# Design review: a minibinder against a Streptomycetaceae LysM protein

## The starting design

The starting design was a 71-residue minibinder with two helices joined by a loop. Its target was a LysM peptidoglycan-binding domain-containing protein from Streptomycetaceae, possibly a single domain of it.

Target: MGTEGAYYIVETGDTLYELAQRFGTTVEQLQAWNNIPDPNKIKVGQRLIVRQDQSGYIPFPGAGWFKSQPNSPIISMMGVRLIEEGCSEYGPGGPPSQWNPQHRDSYAMWQRKLGYRGTDADGWPGEKSWTKLRVPSSEVYA

Starting design: MKKKKMSSKERRRRRRRKLREFFRWFANQRKMHYDQAKRNGKSPKQIARILKRLTKIFIRLLRIFYREFLQ

The binder's first helix laid Trp25 against target Val80 and the loop from Gly93 to Pro95, then ran past target Ser76 and Met77 toward Glu139. Its second helix returned over target Val80, Ile83 and Glu84, ending with Phe65 and Phe69 on target Pro92.

All structures and changes in binding were computed, not measured. Each step made one substitution in the baseline, the best design up to that point.

## The first helix and its neighbour

Should p.Gln36Tyr be made, the prediction was that recognition of the target would continue essentially unaltered. In the first helix, glutamine had only grazed target Pro73 and Ser138. Tyrosine rested on target Thr26, Glu28 and Pro73, hydrogen bonding to Thr26 and the Glu28 backbone. The added contacts brought no evident benefit, and Gln36 stayed.

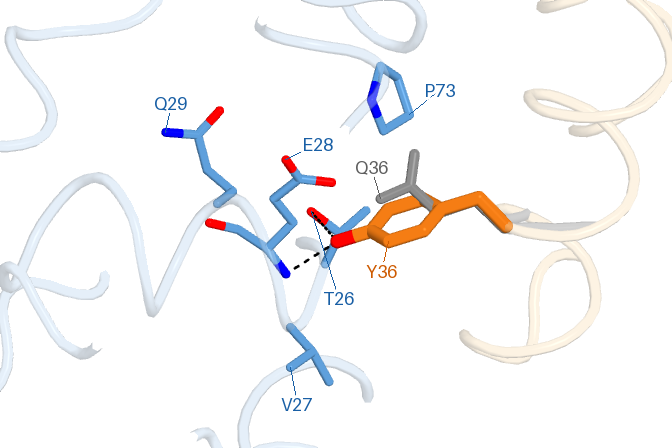
The p.Gln36Tyr site near target Thr26, Glu28 and Pro73, with the old side chain gray, the new one orange and target residues blue. The close-ups each come from a single predicted structure, whose polar contacts are dashed; the description keeps to bonds found in a majority of the models.

With p.Lys18His in place, predicted binding rose. Both side chains lay against target Pro92, so the contacts alone did not explain the gain. A compact ring may suit the proline surface better than a flexible, charged chain. His18 joined the baseline.

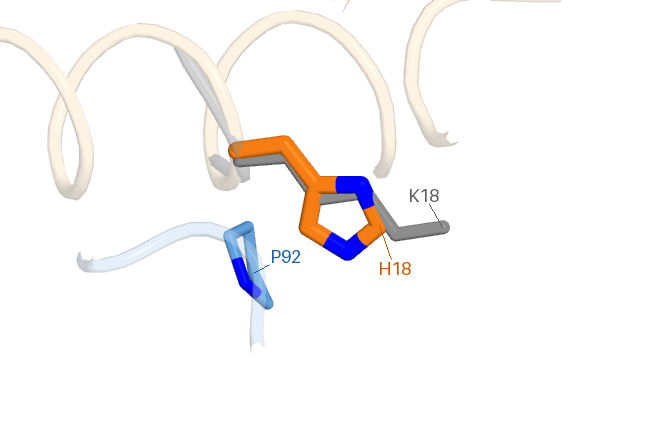
The p.Lys18His site beside target Pro92.

With p.Met32Phe, the modelled binder appeared to bind the target less tightly. Methionine had touched both Pro73 and Ser97 of the target, whereas phenylalanine reached only Pro73. A rigid ring probably could not follow this surface as the flexible chain did. Met32 was retained.

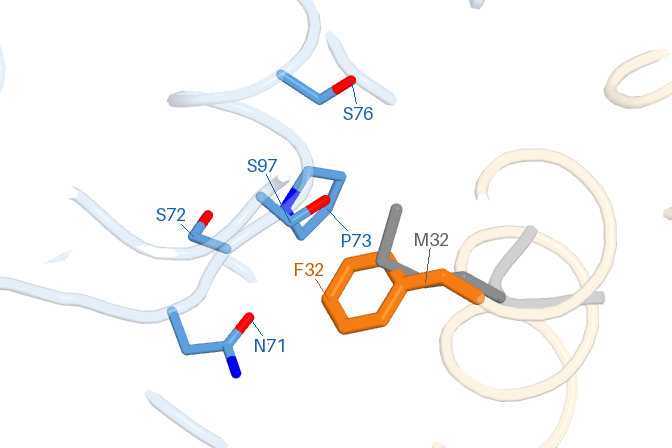
The p.Met32Phe site with target Pro73 and Ser97.

Should p.Ile57Val be made in the second helix, recognition was expected to remain much the same. Valine kept isoleucine's contact with target Tyr141 and added Val80, while binder His33 picked up target Pro73. Either branched, nonpolar side chain seemed adequate, and the baseline kept Ile57.

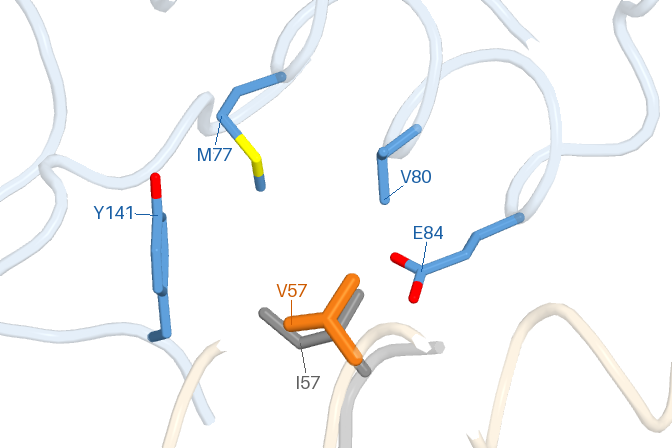
The p.Ile57Val site near target Val80 and Tyr141.

With p.Gln29Phe in place, computed binding rose. Glutamine had hydrogen bonded to target Ser76; phenylalanine instead covered Ser76, Met77 and Val80. Binder Ile57 also settled onto target Met77 and Val80, and binder His33 shifted from Met77 to Pro73. Burying this largely nonpolar helix face was plausibly worth more than the hydrogen bond. Phe29 was carried forward.

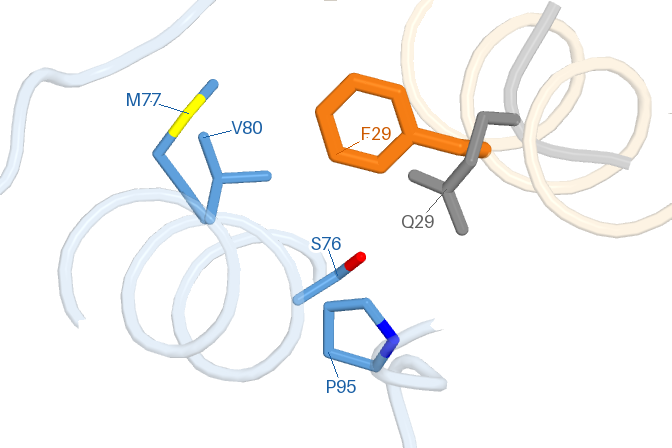
The p.Gln29Phe site with target Ser76, Met77 and Val80.

## Around the target's C-terminal end

With p.Arg53Phe, the binder appeared in the prediction to hold the target more tightly. This second-helix arginine had lain against target Tyr141 and Ala142, hydrogen bonding to the latter's backbone. Phenylalanine gave up Ala142 and rested on target Pro136, Ser138 and Tyr141. A nonpolar group seemed better matched to the proline and tyrosine rings. Phe53 entered the baseline.

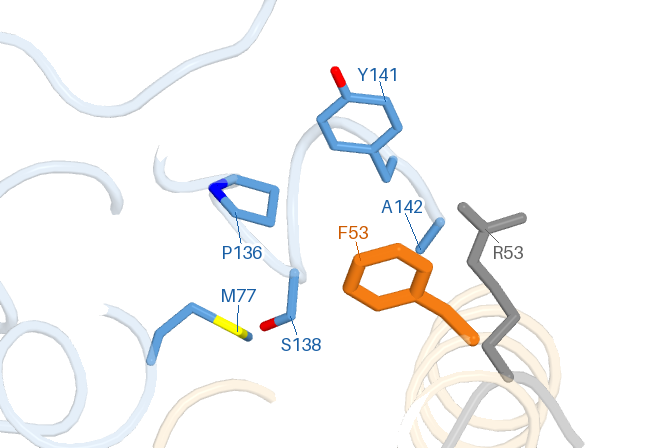
The p.Arg53Phe site among target Pro136, Ser138, Tyr141 and Ala142.

Should p.Leu54Tyr be made, recognition was predicted to deteriorate. Leucine had only brushed target Met77 and Ser138. Tyrosine pressed on Met77, but binder His33 lost its packing and hydrogen bond with target Ser138, and binder Gln36 left target Glu139. The larger ring may have displaced these neighbours, at a cost that a new salt bridge from binder Lys42 to Glu139 did not repay. Leu54 remained.

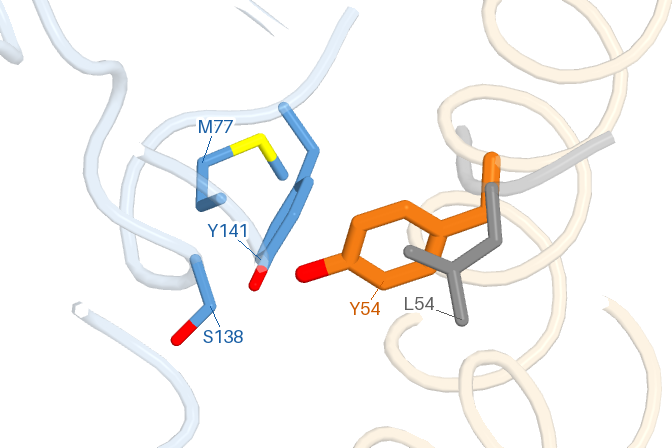
The p.Leu54Tyr site near target Met77 and Ser138.

With p.Ala37Tyr in place, predicted binding fell sharply. The backbone of this first-helix alanine had hydrogen bonded to target Glu139. Tyrosine lay against target Ser138 and Glu139 and bonded to Ser138, but the backbone bond disappeared, and binder Gln36, Asn40 and Lys42 all stopped packing against Glu139. The bulky ring probably obstructed the close approach that alanine allowed. Ala37 was kept.

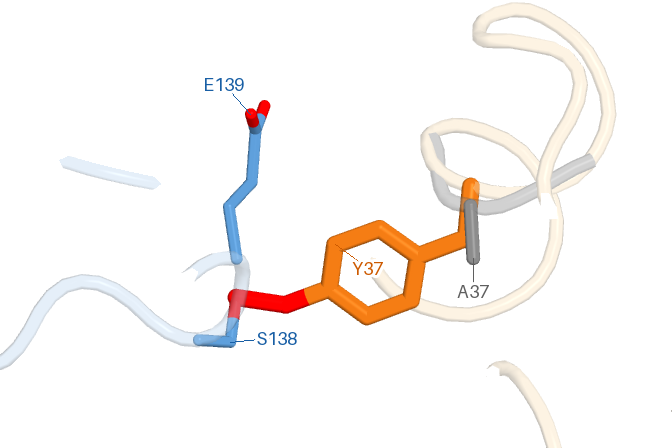
The p.Ala37Tyr site beside target Ser138 and Glu139.

## Along the binder's helices and connecting loop

With p.Ser8Pro, the modelled binder appeared to bind about as tightly. Neither residue, early in the first helix, made a lasting contact with the target, although binder Gln36 gained one with target Pro73. Proline can disrupt helices but seemed tolerated this far from the interface. The baseline was unchanged.

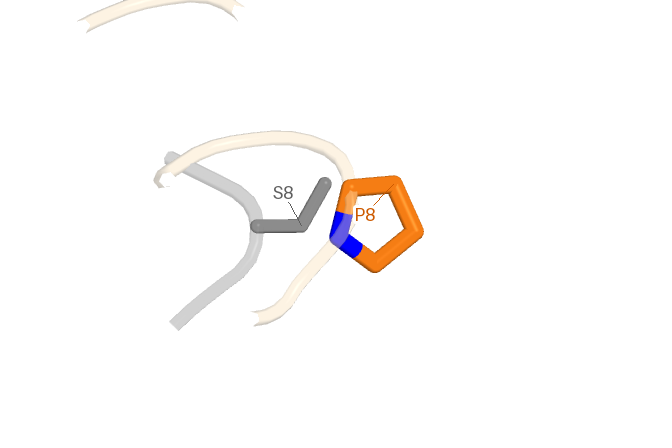
The p.Ser8Pro site, with no target residue close enough to be drawn.

Should p.Glu21Ala be made, recognition was expected to continue largely unaltered. Glutamate had leaned on target Pro92, while alanine merely skimmed Pro92 and Gly93. Elsewhere, binder Asn40 gained packing and a hydrogen bond to the backbone of target Arg22. The glutamate appeared dispensable, but stayed in the baseline.

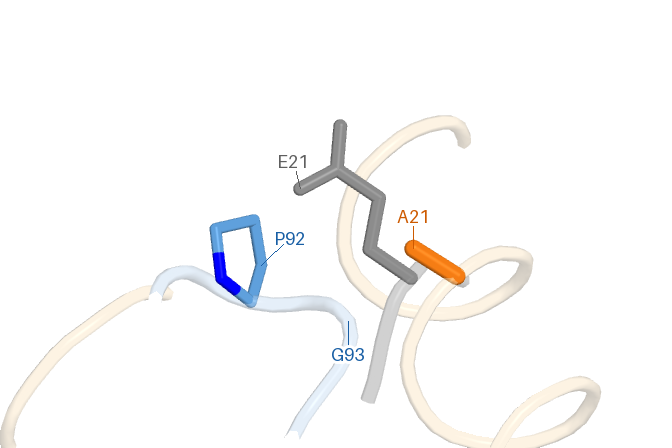
The p.Glu21Ala site near target Pro92 and Gly93.

With p.Lys42Arg in place, computed binding stayed level. In the binder's loop, lysine had rested against target Glu139; arginine formed a salt bridge with it and touched target Ala142. However, binder Gln36 and Asn40 lost their packing on Glu139, and binder Ala37 its backbone bond. Gains and losses may have cancelled, and Lys42 was retained.

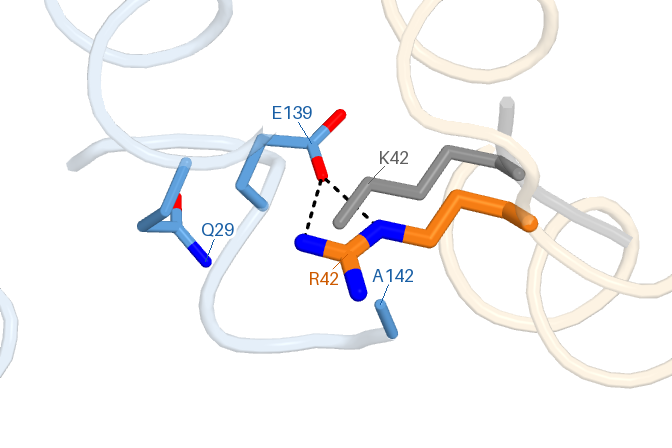
The p.Lys42Arg site with target Glu139 and Ala142.

With p.Phe53Ser, the binder appeared in the model to bind less tightly. Serine kept target Tyr141 but lost Pro136 and Ser138. Binder Ile57 gained Tyr141, while binder His33 lost its hydrogen bond to target Ser138 and binder Gln36 and Ala37 let go of Glu139. A polar hydroxyl may have been ill suited to this patch. Phe53 stayed.

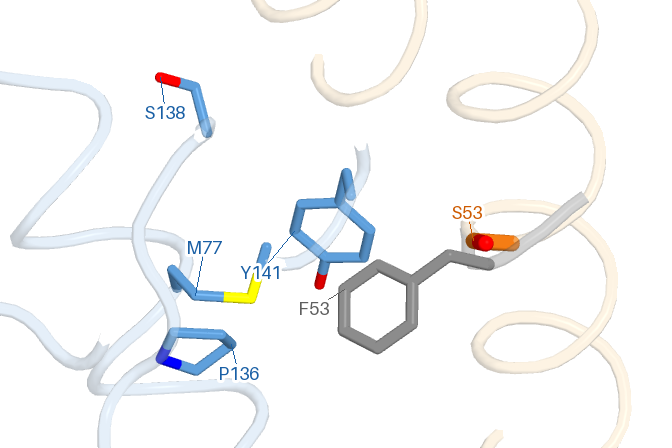
The p.Phe53Ser site near target Pro136, Ser138 and Tyr141.

Should p.Ile64Val be made, recognition was predicted to hold steady. Isoleucine, in the second helix, had touched target Ile83 and Glu84, and the shorter valine kept only Ile83. The nonpolar contact was presumably the more useful one. The baseline kept Ile64.

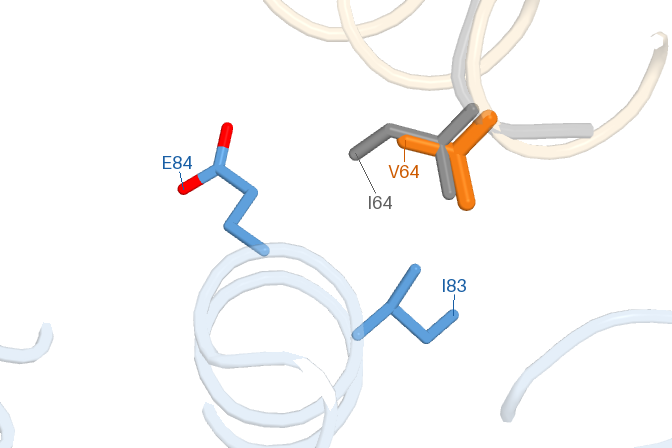
The p.Ile64Val site beside target Ile83 and Glu84.

With p.Phe69Tyr in place, modelled binding stayed about level. Both rings lay on target Gly91 and Pro92, and the added hydroxyl bonded to the backbone of target Tyr90. Such a bond may do little more than replace one with water. Phe69 remained.

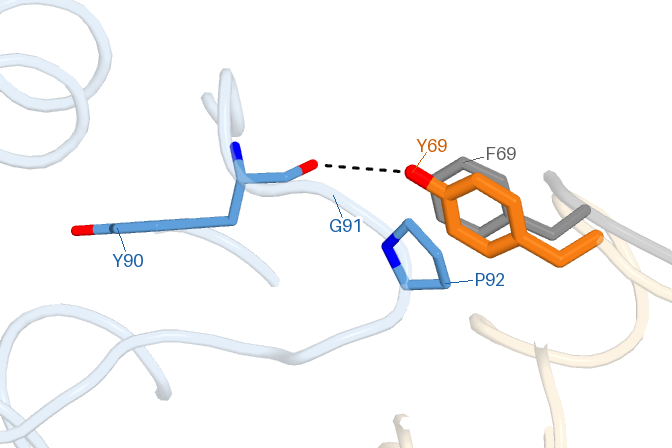
The p.Phe69Tyr site with target Tyr90, Gly91 and Pro92.

With p.Arg60His, the binder was predicted to bind roughly as tightly. Arginine's salt bridge from the second helix to target Glu84 gave way to a hydrogen bond and packing with the same residue. A polar partner seemed sufficient, even without a full positive charge. Arg60 was kept.

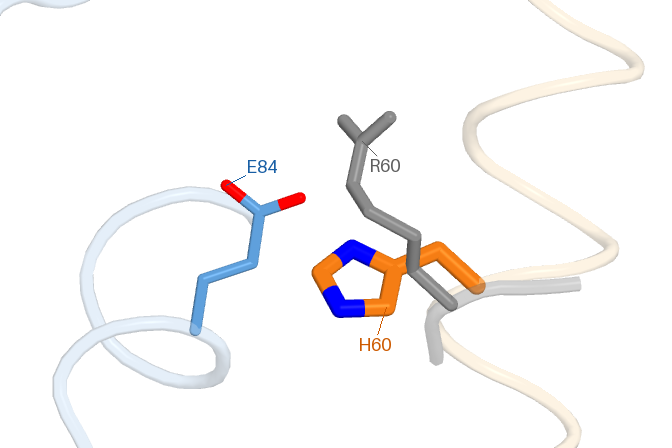
The p.Arg60His site beside target Glu84.

Should p.Phe22Met be made, recognition was expected to change little. This first-helix position exchanged a backbone-to-backbone hydrogen bond with target Pro92 for packing against it, while binder Phe65 moved from Pro92 to target Ile83. The nonpolar side chains apparently rearranged at no net cost. Phe22 stayed in the baseline.

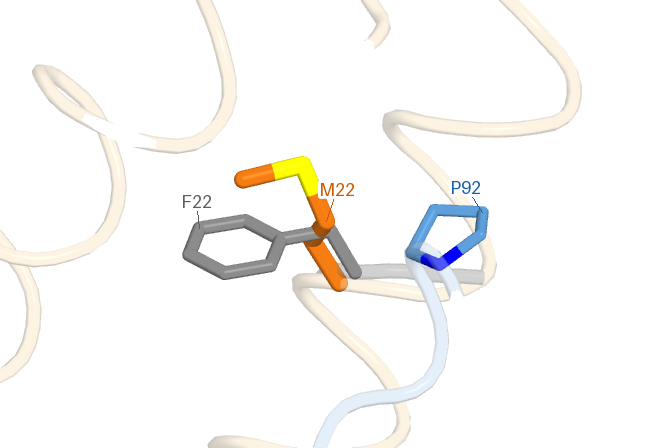
The p.Phe22Met site beside target Pro92.

With p.Phe53Ala in place, predicted binding stayed level. Like serine, alanine kept only target Tyr141, which binder Ile57 also picked up. Binder Gln36 gained target Pro73, binder Ala37 lost its bond to Glu139, and binder Ile64 left Glu84. Unlike serine, alanine preserved the bond from binder His33 to target Ser138. Since both arginine and serine had fared worse than phenylalanine, nonpolar character may have mattered more here than ring size. Phe53 was retained.

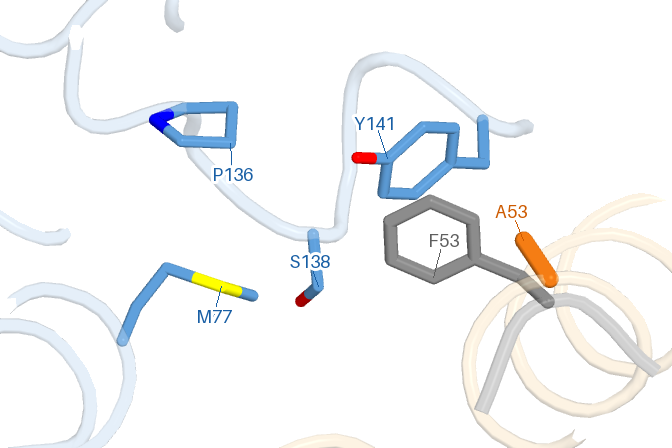
The p.Phe53Ala site near target Pro136, Ser138 and Tyr141.

With p.Lys42Ala, the modelled binder appeared to bind about as tightly. Lysine's contact with target Glu139 vanished, and alanine found no stable replacement. Together with the arginine result, this suggested that the loop position contributed little. The baseline was left as it was.

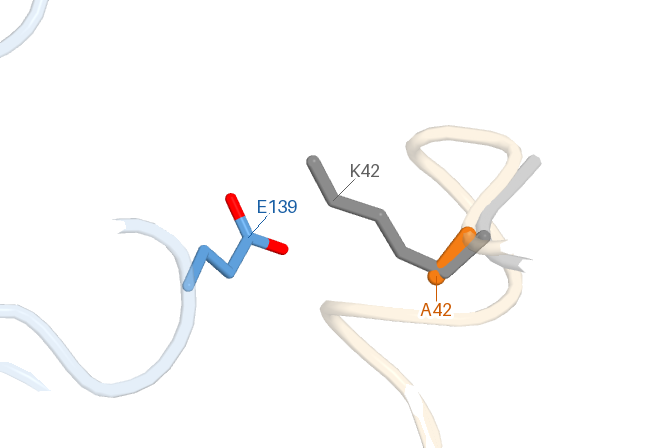
The p.Lys42Ala site near target Glu139.

## The whole interface

The best design carried p.Lys18His+p.Gln29Phe+p.Arg53Phe. It was predicted to bind far better than the starting design, and its interface was modelled with confidence.

Final design: MKKKKMSSKERRRRRRRHLREFFRWFANFRKMHYDQAKRNGKSPKQIARILKFLTKIFIRLLRIFYREFLQ

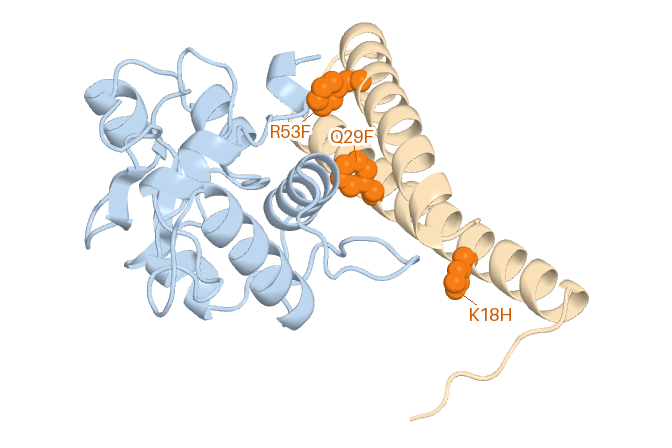
The final complex, with the target pale blue, the binder pale orange and the side chains that differ from the start as orange spheres.

The predictions favored nonpolar cover for the target helix bearing Met77, Val80 and Ile83. Phenylalanine at binder position 29 supplied it alongside Trp25, Ile57, Leu61 and Ile64, although Trp25 and Leu61 were never varied. Valine also served at 57 and 64. Against target Pro92, histidine was preferred to lysine at binder position 18, with Phe22, Phe65 and Phe69 nearby. Beside target Tyr141, binder position 53 favored a nonpolar residue, whether phenylalanine or alanine.

Around target Ser138 and Glu139, the predictions favored leaving room for the hydrogen bonds from binder His33, Ala37 and Asn40, which meant keeping position 37 small. Target Glu84 accepted either arginine or histidine at binder position 60, and extra polar contacts from positions 36, 42 and 69 brought no clear gain. The choices to avoid were arginine or serine at 53, phenylalanine in place of the flexible Met32, and tyrosine at 54 or, above all, at 37.